# A helical minibinder against an NlpC/P60 domain

The starting design was a 75-residue minibinder directed at an NlpC/P60 domain-containing protein from Alphaproteobacteria. Every structure and binding outcome described here was computed; none was measured.

Target sequence: MTLHDRIAAEALALVGAPFRLHGRSERTGLDCVGLGALALLRAGVPVHRLPAYRLRGTAPDHAVAALREAGLLPAAEPRPGDILLVRSGPMQLHLMIETSRGLVHAHAGLGRAVLMPPPSPWPLLGRWRCAPREEGS

Starting binder: MKYYELSEKSMKKIVKAMIELYGDKMSKEQMTHFLSHYAYEYILEKGEENGKEVDKKEIKKQVKRIIEIYKKLIK

Folding the sequences together gives this model.
Amino acid sequence: MTLHDRIAAEALALVGAPFRLHGRSERTGLDCVGLGALALLRAGVPVHRLPAYRLRGTAPDHAVAALREAGLLPAAEPRPGDILLVRSGPMQLHLMIETSRGLVHAHAGLGRAVLMPPPSPWPLLGRWRCAPREEGS
Amino acid sequence: MKYYELSEKSMKKIVKAMIELYGDKMSKEQMTHFLSHYAYEYILEKGEENGKEVDKKEIKKQVKRIIEIYKKLIK
Repeated sequence: MTLHDRIAAEALALVGAPFRLHGRSERTGLDCVGLGALALLRAGVPVHRLPAYRLRGTAPDHAVAALREAGLLPAAEPRPGDILLVRSGPMQLHLMIETSRGLVHAHAGLGRAVLMPPPSPWPLLGRWRCAPREEGS
Repeated sequence: MKYYELSEKSMKKIVKAMIELYGDKMSKEQMTHFLSHYAYEYILEKGEENGKEVDKKEIKKQVKRIIEIYKKLIK
């Protein structure tokens, strides 16, 4: 199982977790940053400052910097385990996780992490991927 | 008020902006889901910025009103 497959599996396992703005716990709630950080952490990715970041309706540069500090690199072709930065509306950014079954994200209105069919209609601002490790797949 | 409360005018502006940005790209059902996410997080963030308390029932009420406005506009 590749690192990318592990990230996607951890994201899928978080479907149903409650939503909470600034939430970082599966039990008490996650927002999109919390969901992304927890999936990465459980897959064995050192996430550094990512759990401390607050995704705001600011320019994407701040969100991009947080993803790069977590060791993610830009990617083009979709793969399981990718973190997608999207514009979910005016002055609002969002993170989602690519999986083979669809896109996982923390849905505030439904109050939980959900699995959404691709493609996302939200404009994609960037796709981010962990570098592969030297371990076998 | 202790909670952040959107005016009807602000709710209409949100709905019109979302239709303009995504109306051609989403079904009615998809837009309802995406608008509910956007509006809920918008109210949470605005409440935080303005020092307002979180009342989930009140936020859900406002989101329902926003969805009603959307449905009325697309008729």

The binder's second helix formed most of the interface, running from Phe34, against target Met116, Pro121 and Trp122, to Glu48, beside target His22 and Arg54. From the first helix, Leu21 and Tyr22 covered the target's Arg87 to Pro90 stretch. Each step mutated the best design so far, the incumbent, and only improvements were carried forward.

## Step 1: Tyr38 to Gln

Tyr38, in the second helix, lay against target Gly89, Pro90 and Gln92 and hydrogen-bonded to the Pro90 backbone. The glutamine variant was predicted to underperform the incumbent by a wide margin. It could not be placed reliably on the target, perhaps because a flexible amide cannot reproduce the ring's flat surface and reach.

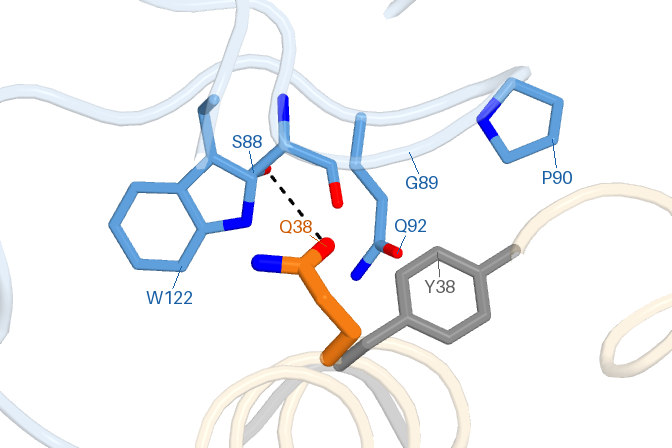
Tyr38 to Gln near target Gly89, Pro90 and Gln92, with the old side chain gray, the new one orange and target residues blue. Here and below, any dashes link polar atoms that lie close in one sampled model; the text goes by what most predictions agree on, which may be fewer bonds.

## Step 2: Ser36 to Asp and Glu41 to Leu

On the same helix, Ser36 grazed target His107 and Gly109, while Glu41 rested on target Phe19 and Ala108. With both mutations, the modelled binder gripped better and became the incumbent. Asp36 sat more fully against His107 and Gly109, and Leu41 met target Gln92. Closer packing or removal of a charge from nonpolar surroundings may have helped; the effects were not separated.

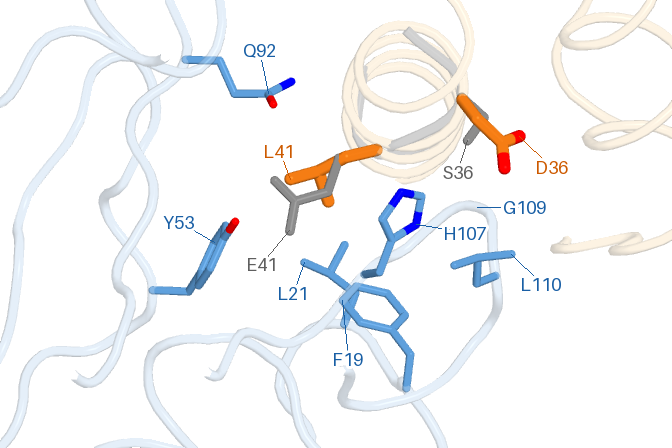
Ser36 to Asp and Glu41 to Leu with target Phe19, Gln92, His107 and Gly109.

## Step 3: Met26 to Phe

Met26, in the loop joining the first two helices, touched target Pro121. Relative to the incumbent, phenylalanine was predicted to disfavor complex formation strongly. It still reached Pro121, but binder Tyr22, His33 and Phe34 lost contacts, suggesting that the rigid ring shifted its neighbors.

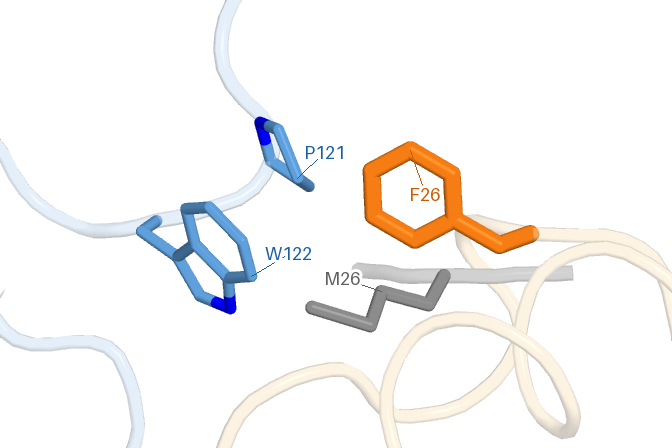
Met26 to Phe beside target Pro121 and Trp122.

## Step 4: Ser10 to Gln and His37 to Leu

Ser10, in the first helix, had no consistent target contact. His37, in the second, nestled among target His94, His107 and Trp122 and hydrogen-bonded to the Ala108 backbone. The computed verdict was far worse, and no dependable binding arrangement emerged. Leucine's inability to form that bond made it the likelier cause.

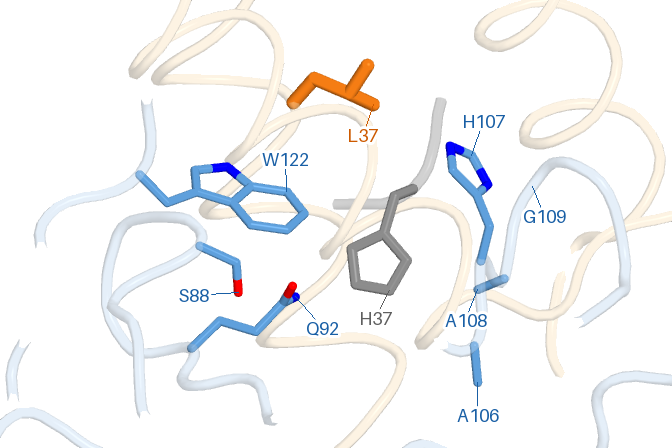
His37 to Leu, laid onto the earlier design's pose, near target His107, Ala108 and Trp122.

## Step 5: His37 to Tyr and Glu49 to Ile

His37 occupied its niche by target His94 and Ala108; Glu49, farther along the helix, only brushed target Arg56. The double mutant fell far short of the incumbent in predicted binding. Its placement was uncertain. Tyrosine may have been too long for the niche, although Ile49 could have contributed.

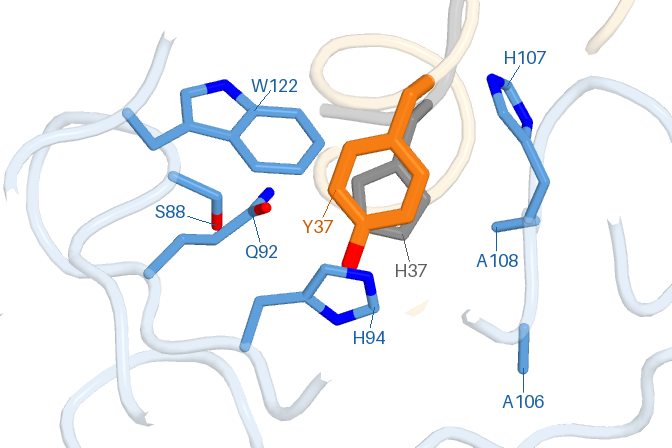
His37 to Tyr among target His94, His107, Ala108 and Trp122.

## Step 6: Tyr22 to Val

Tyr22 hydrogen-bonded to the target backbone at Arg87 and Gly89 and touched Ser88 and Pro123. With valine, the predicted grip was about the same, so tyrosine stayed. Val22 met target Trp122 and Pro123, while binder Ala17 and Leu21 found new contacts nearby. This repacking may have offset the lost bonds.

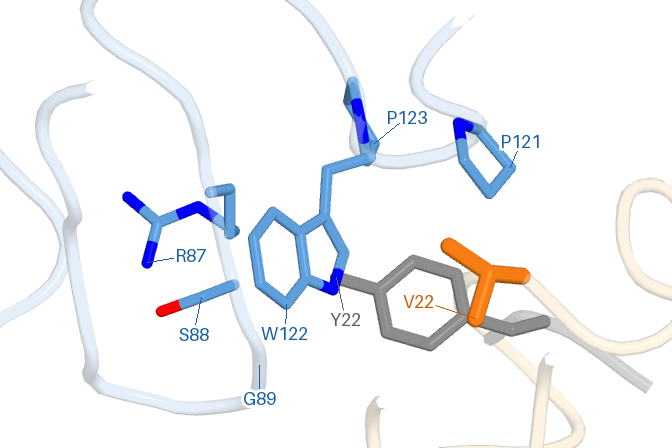
Tyr22 to Val with target Arg87, Gly89, Trp122 and Pro123.

## Step 7: Tyr38 to Phe and Glu45 to Gln

Tyr38 bonded to the target's Pro90 backbone, and Glu45, two turns along, lay against target Leu21 and Arg56. In the model, the pair strongly disfavored complex formation, leaving no trustworthy placement. Phenylalanine lacks the hydroxyl needed for that bond, a plausible cause, though the charge lost near Arg56 may also have mattered.

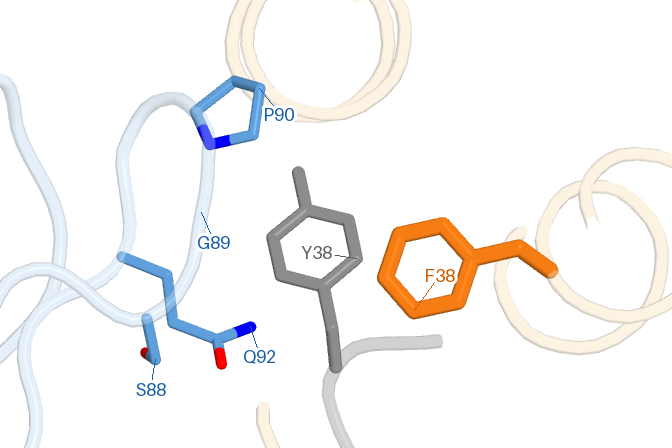
Tyr38 to Phe, laid onto the earlier design's pose, beside target Gly89, Pro90 and Gln92.

## Step 8: Met26 to Leu

The loop methionine rested on target Pro121. For leucine, the prediction was worse binding. The Pro121 contact survived, but binder Tyr22 lost its packing against target Ser88 and its bond to Gly89. Branched leucine, like phenylalanine, may have fitted the loop less easily than slender methionine.

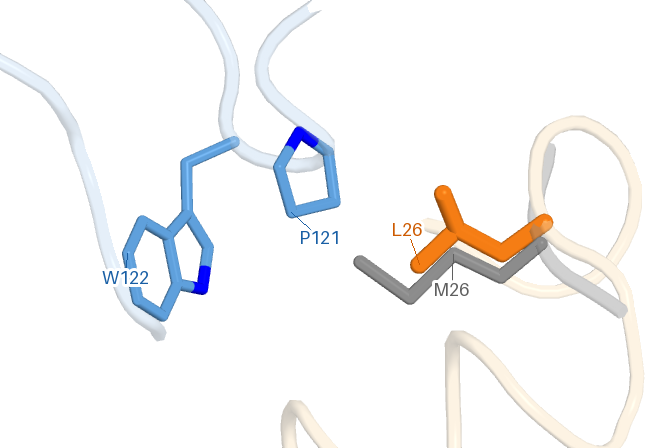
Met26 to Leu next to target Pro121 and Trp122.

## Step 9: Phe34 to Ser

Phe34 covered target Met116, Pro121 and Trp122. The binder with serine was predicted to outbind the incumbent and replaced it. Ser34 hydrogen-bonded to Trp122, while binder Met18 and Leu21 gained contacts with target Pro90 and Gly89, respectively. Besides adding a bond, the smaller side chain probably let the helices settle more favorably.

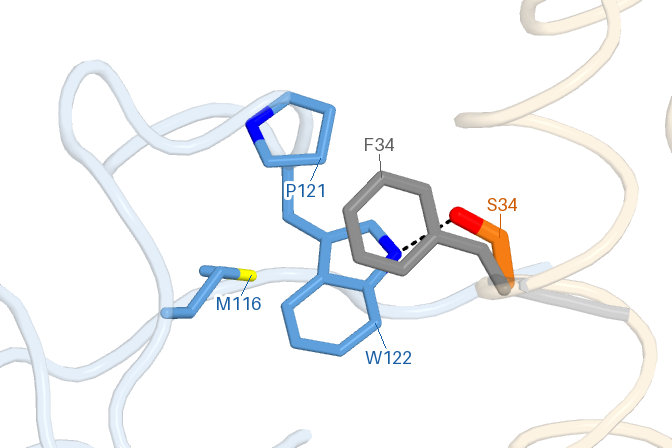
Phe34 to Ser with target Met116, Pro121 and Trp122.

## Step 10: Asp36 to Leu and His37 to Ser

Asp36 lay on target His107 and Gly109, and His37 bonded to target Ala108. With these mutations, the modelled grip weakened. Leu36 added contact with target Leu110, but Ser37 touched only His107. The lost bond and the lost packing against target His94 and Trp122 likely outweighed any gain.

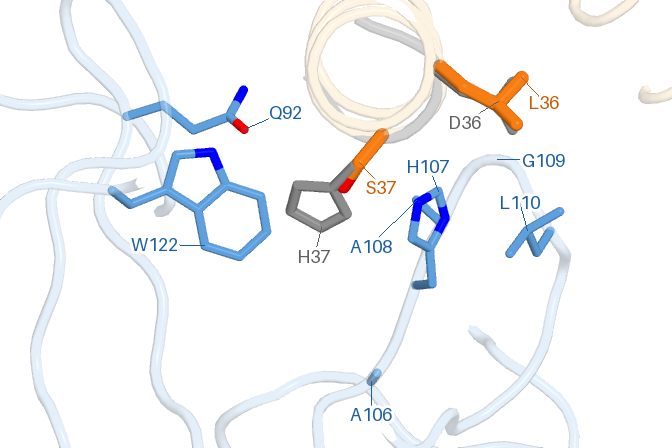
Asp36 to Leu and His37 to Ser near target His107, Ala108, Gly109 and Leu110.

## Step 11: Ser34 to Tyr and Asp36 to Gly

Ser34 bonded to target Trp122, and Asp36 contacted target His107 and Gly109. Together, the mutations were predicted to make complex formation much less favorable. Tyr34 covered the patch phenylalanine had, the first-helix contacts gained with serine vanished, and Gly36 scarcely reached the target. Renewed bulk, glycine's poor support for a helix, or both could have been responsible.

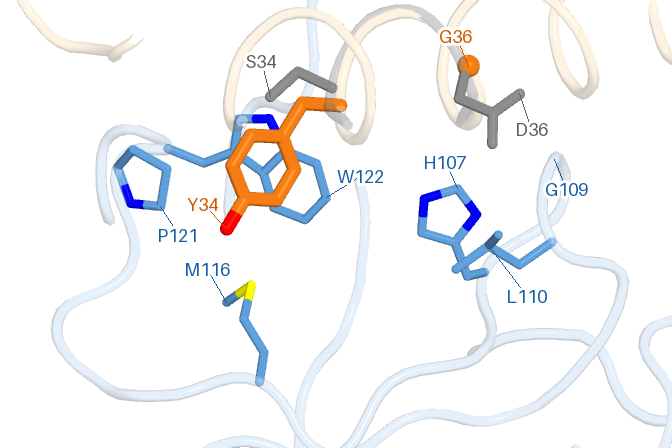
Ser34 to Tyr and Asp36 to Gly with target His107, Gly109, Met116 and Trp122.

## Step 12: Tyr22 to His and Tyr40 to Phe

Tyr22 bonded to the target's Arg87 backbone; Tyr40, in the second helix, covered target Ala108 and Gly109. The computed verdict was no real difference, and the incumbent stood. The new histidine bonded to the target's Ser88 backbone instead, and Phe40 preserved the packing, so both appeared to be adequate substitutes.

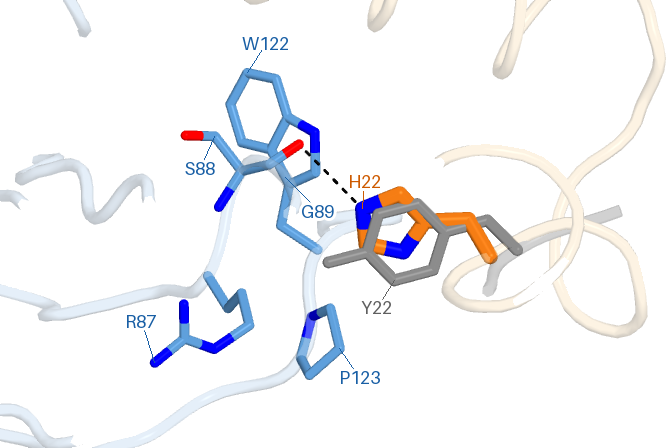
Tyr22 to His beside target Arg87, Ser88 and Pro123.

## Step 13: Leu21 to Ile and Glu48 to His

Binder Leu21 touched target Gly89 and Pro90, and Glu48 hydrogen-bonded to target His22. This variant was expected to underperform the incumbent. Ile21 retained only Pro90, which binder Met18 no longer reached, and His48 traded the bond for contact with target Leu21. Losses at either end of the interface could explain the decline.

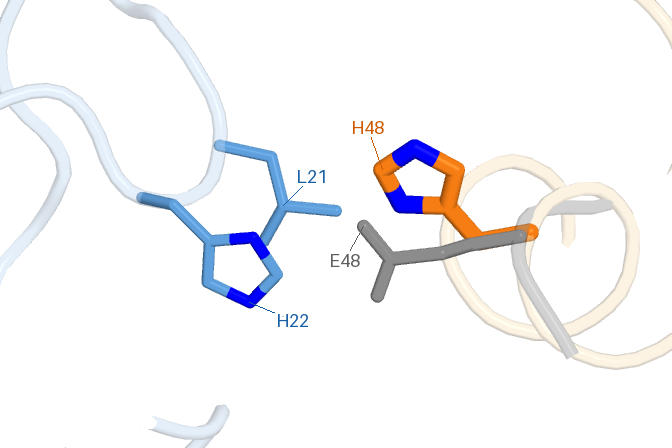
Glu48 to His near target Leu21 and His22.

## Step 14: His37 to Gln and Tyr38 to Ile

These adjacent rings bonded to the target backbone at Ala108 and Pro90, respectively. With both replaced, the modelled binder gripped far worse. Gln37 kept the Ala108 bond but lost target His94, while Ile38 lost Pro90 entirely. Preserving the Ala108 bond was apparently insufficient without the rings' other interactions.

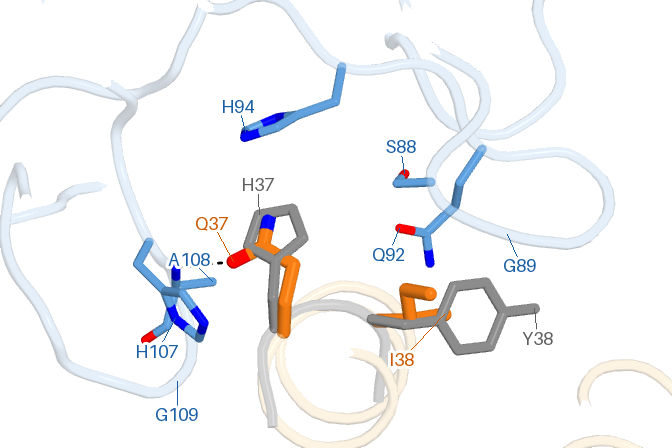
His37 to Gln and Tyr38 to Ile among target Gly89, Gln92, His94 and Ala108.

## Step 15: Asp36 to Asn

Asp36 sat against target His107 and Gly109. Asparagine left predicted complex formation essentially unaffected and was not retained. It kept both contacts, and its backbone bonded to that of Gly109. Negative charge therefore seemed unnecessary here.

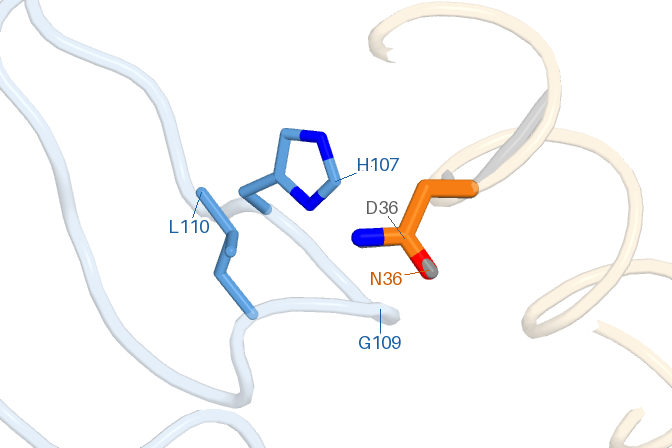
Asp36 to Asn with target His107, Gly109 and Leu110.

## Step 16: Ile19 to Leu and His33 to Tyr

Ile19, in the first helix, made no lasting target contact; His33, in the second, bonded through its backbone to target His107. The prediction was better binding, and both mutations entered the incumbent. Tyr33 kept that bond, added one to target His105, and fitted against His105, His107, Met116 and Trp122. Leu19 stayed off the interface, making tyrosine the likelier contributor, though it was never tested alone.

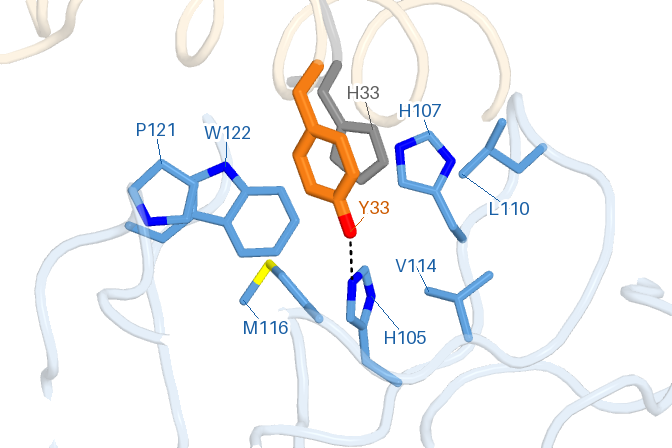
His33 to Tyr among target His105, His107, Met116 and Trp122.

## Step 17: Met26 to Ala and Glu49 to Tyr

Met26 touched target Pro121, whereas Glu49 had no regular partner. The variant matched the incumbent in predicted binding and was set aside. Ala26 lost Pro121, Tyr49 skimmed target Arg54 and Arg56, and binder Tyr22 gained contacts with target Ser88 and Trp122. Unless Tyr49 masked a loss, position 26 seemed to tolerate shrinkage better than awkward bulk.

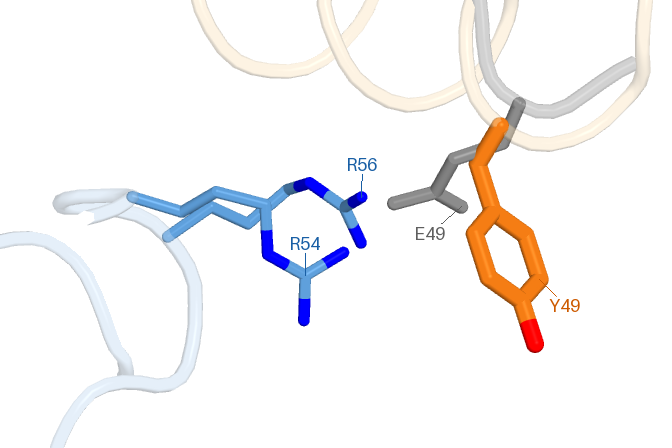
Glu49 to Tyr near target Arg54 and Arg56.

## Step 18: Leu41 to Thr and Glu45 to Tyr

Leu41 touched target Gln92, and Glu45 met target Leu21 and formed a salt bridge with Arg56. With both mutations, the computed grip was about the same, leaving the incumbent in place. Thr41 kept Gln92; Tyr45 lay along target Leu21, Arg54 and Arg56 and bonded to the Leu55 backbone, perhaps compensating for the salt bridge.

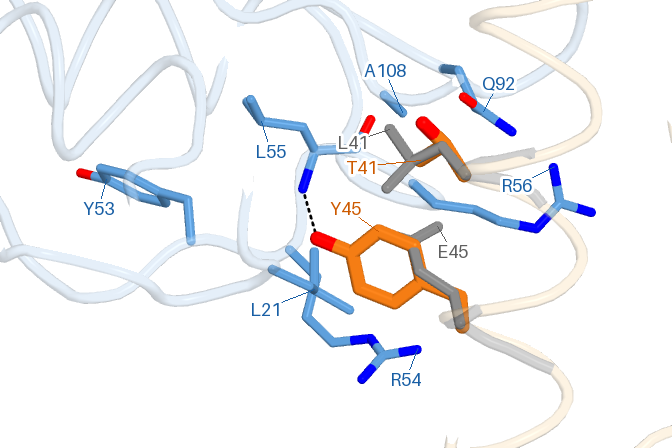
Leu41 to Thr and Glu45 to Tyr with target Arg54, Leu55, Arg56 and Gln92.

## The resulting design

The best design came from step 16 and carried Ile19 to Leu, His33 to Tyr, Phe34 to Ser, Ser36 to Asp and Glu41 to Leu. It was predicted to bind far better than the start, with a confidently modelled interface.

Final binder: MKYYELSEKSMKKIVKAMLELYGDKMSKEQMTYSLDHYAYLYILEKGEENGKEVDKKEIKKQVKRIIEIYKKLIK

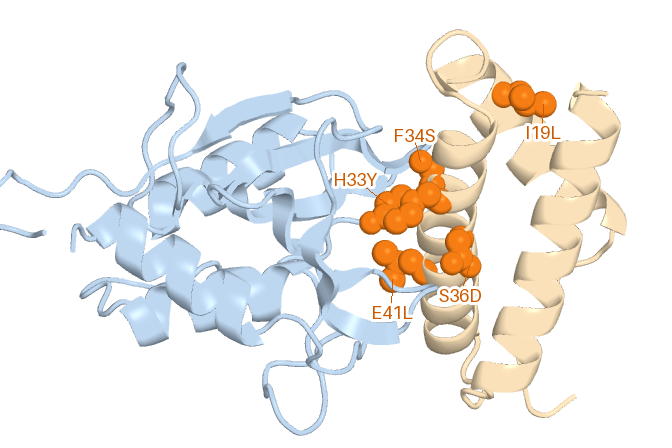
The final complex, with the target pale blue, the binder pale orange and side chains differing from the start as orange spheres.

## What the target favored

The predictions favored an interface centered on the binder's second helix, with His37 and Tyr38 combining ring packing with hydrogen bonds to the target backbone. Every variant replacing either fared worse, although His37 was never changed alone. Around them, the preferred design had tyrosine at 33 reaching target His105, a small hydrogen-bonding serine at 34 beside target Trp122, and aspartate at 36, where asparagine served equally well.

Elsewhere the predictions allowed more variety, judged partly from paired mutations: tyrosine, valine or histidine at 22, tyrosine or phenylalanine at 40, uncharged leucine or threonine at 41, and glutamate or tyrosine at 45. They argued against a large ring at 34, phenylalanine or leucine at 26, and the combination of Ile21 with His48. Hydrophobic bulk alone was a poor guide; the modelled target preferred side chains that fitted the available space and brought a polar group to a nearby partner.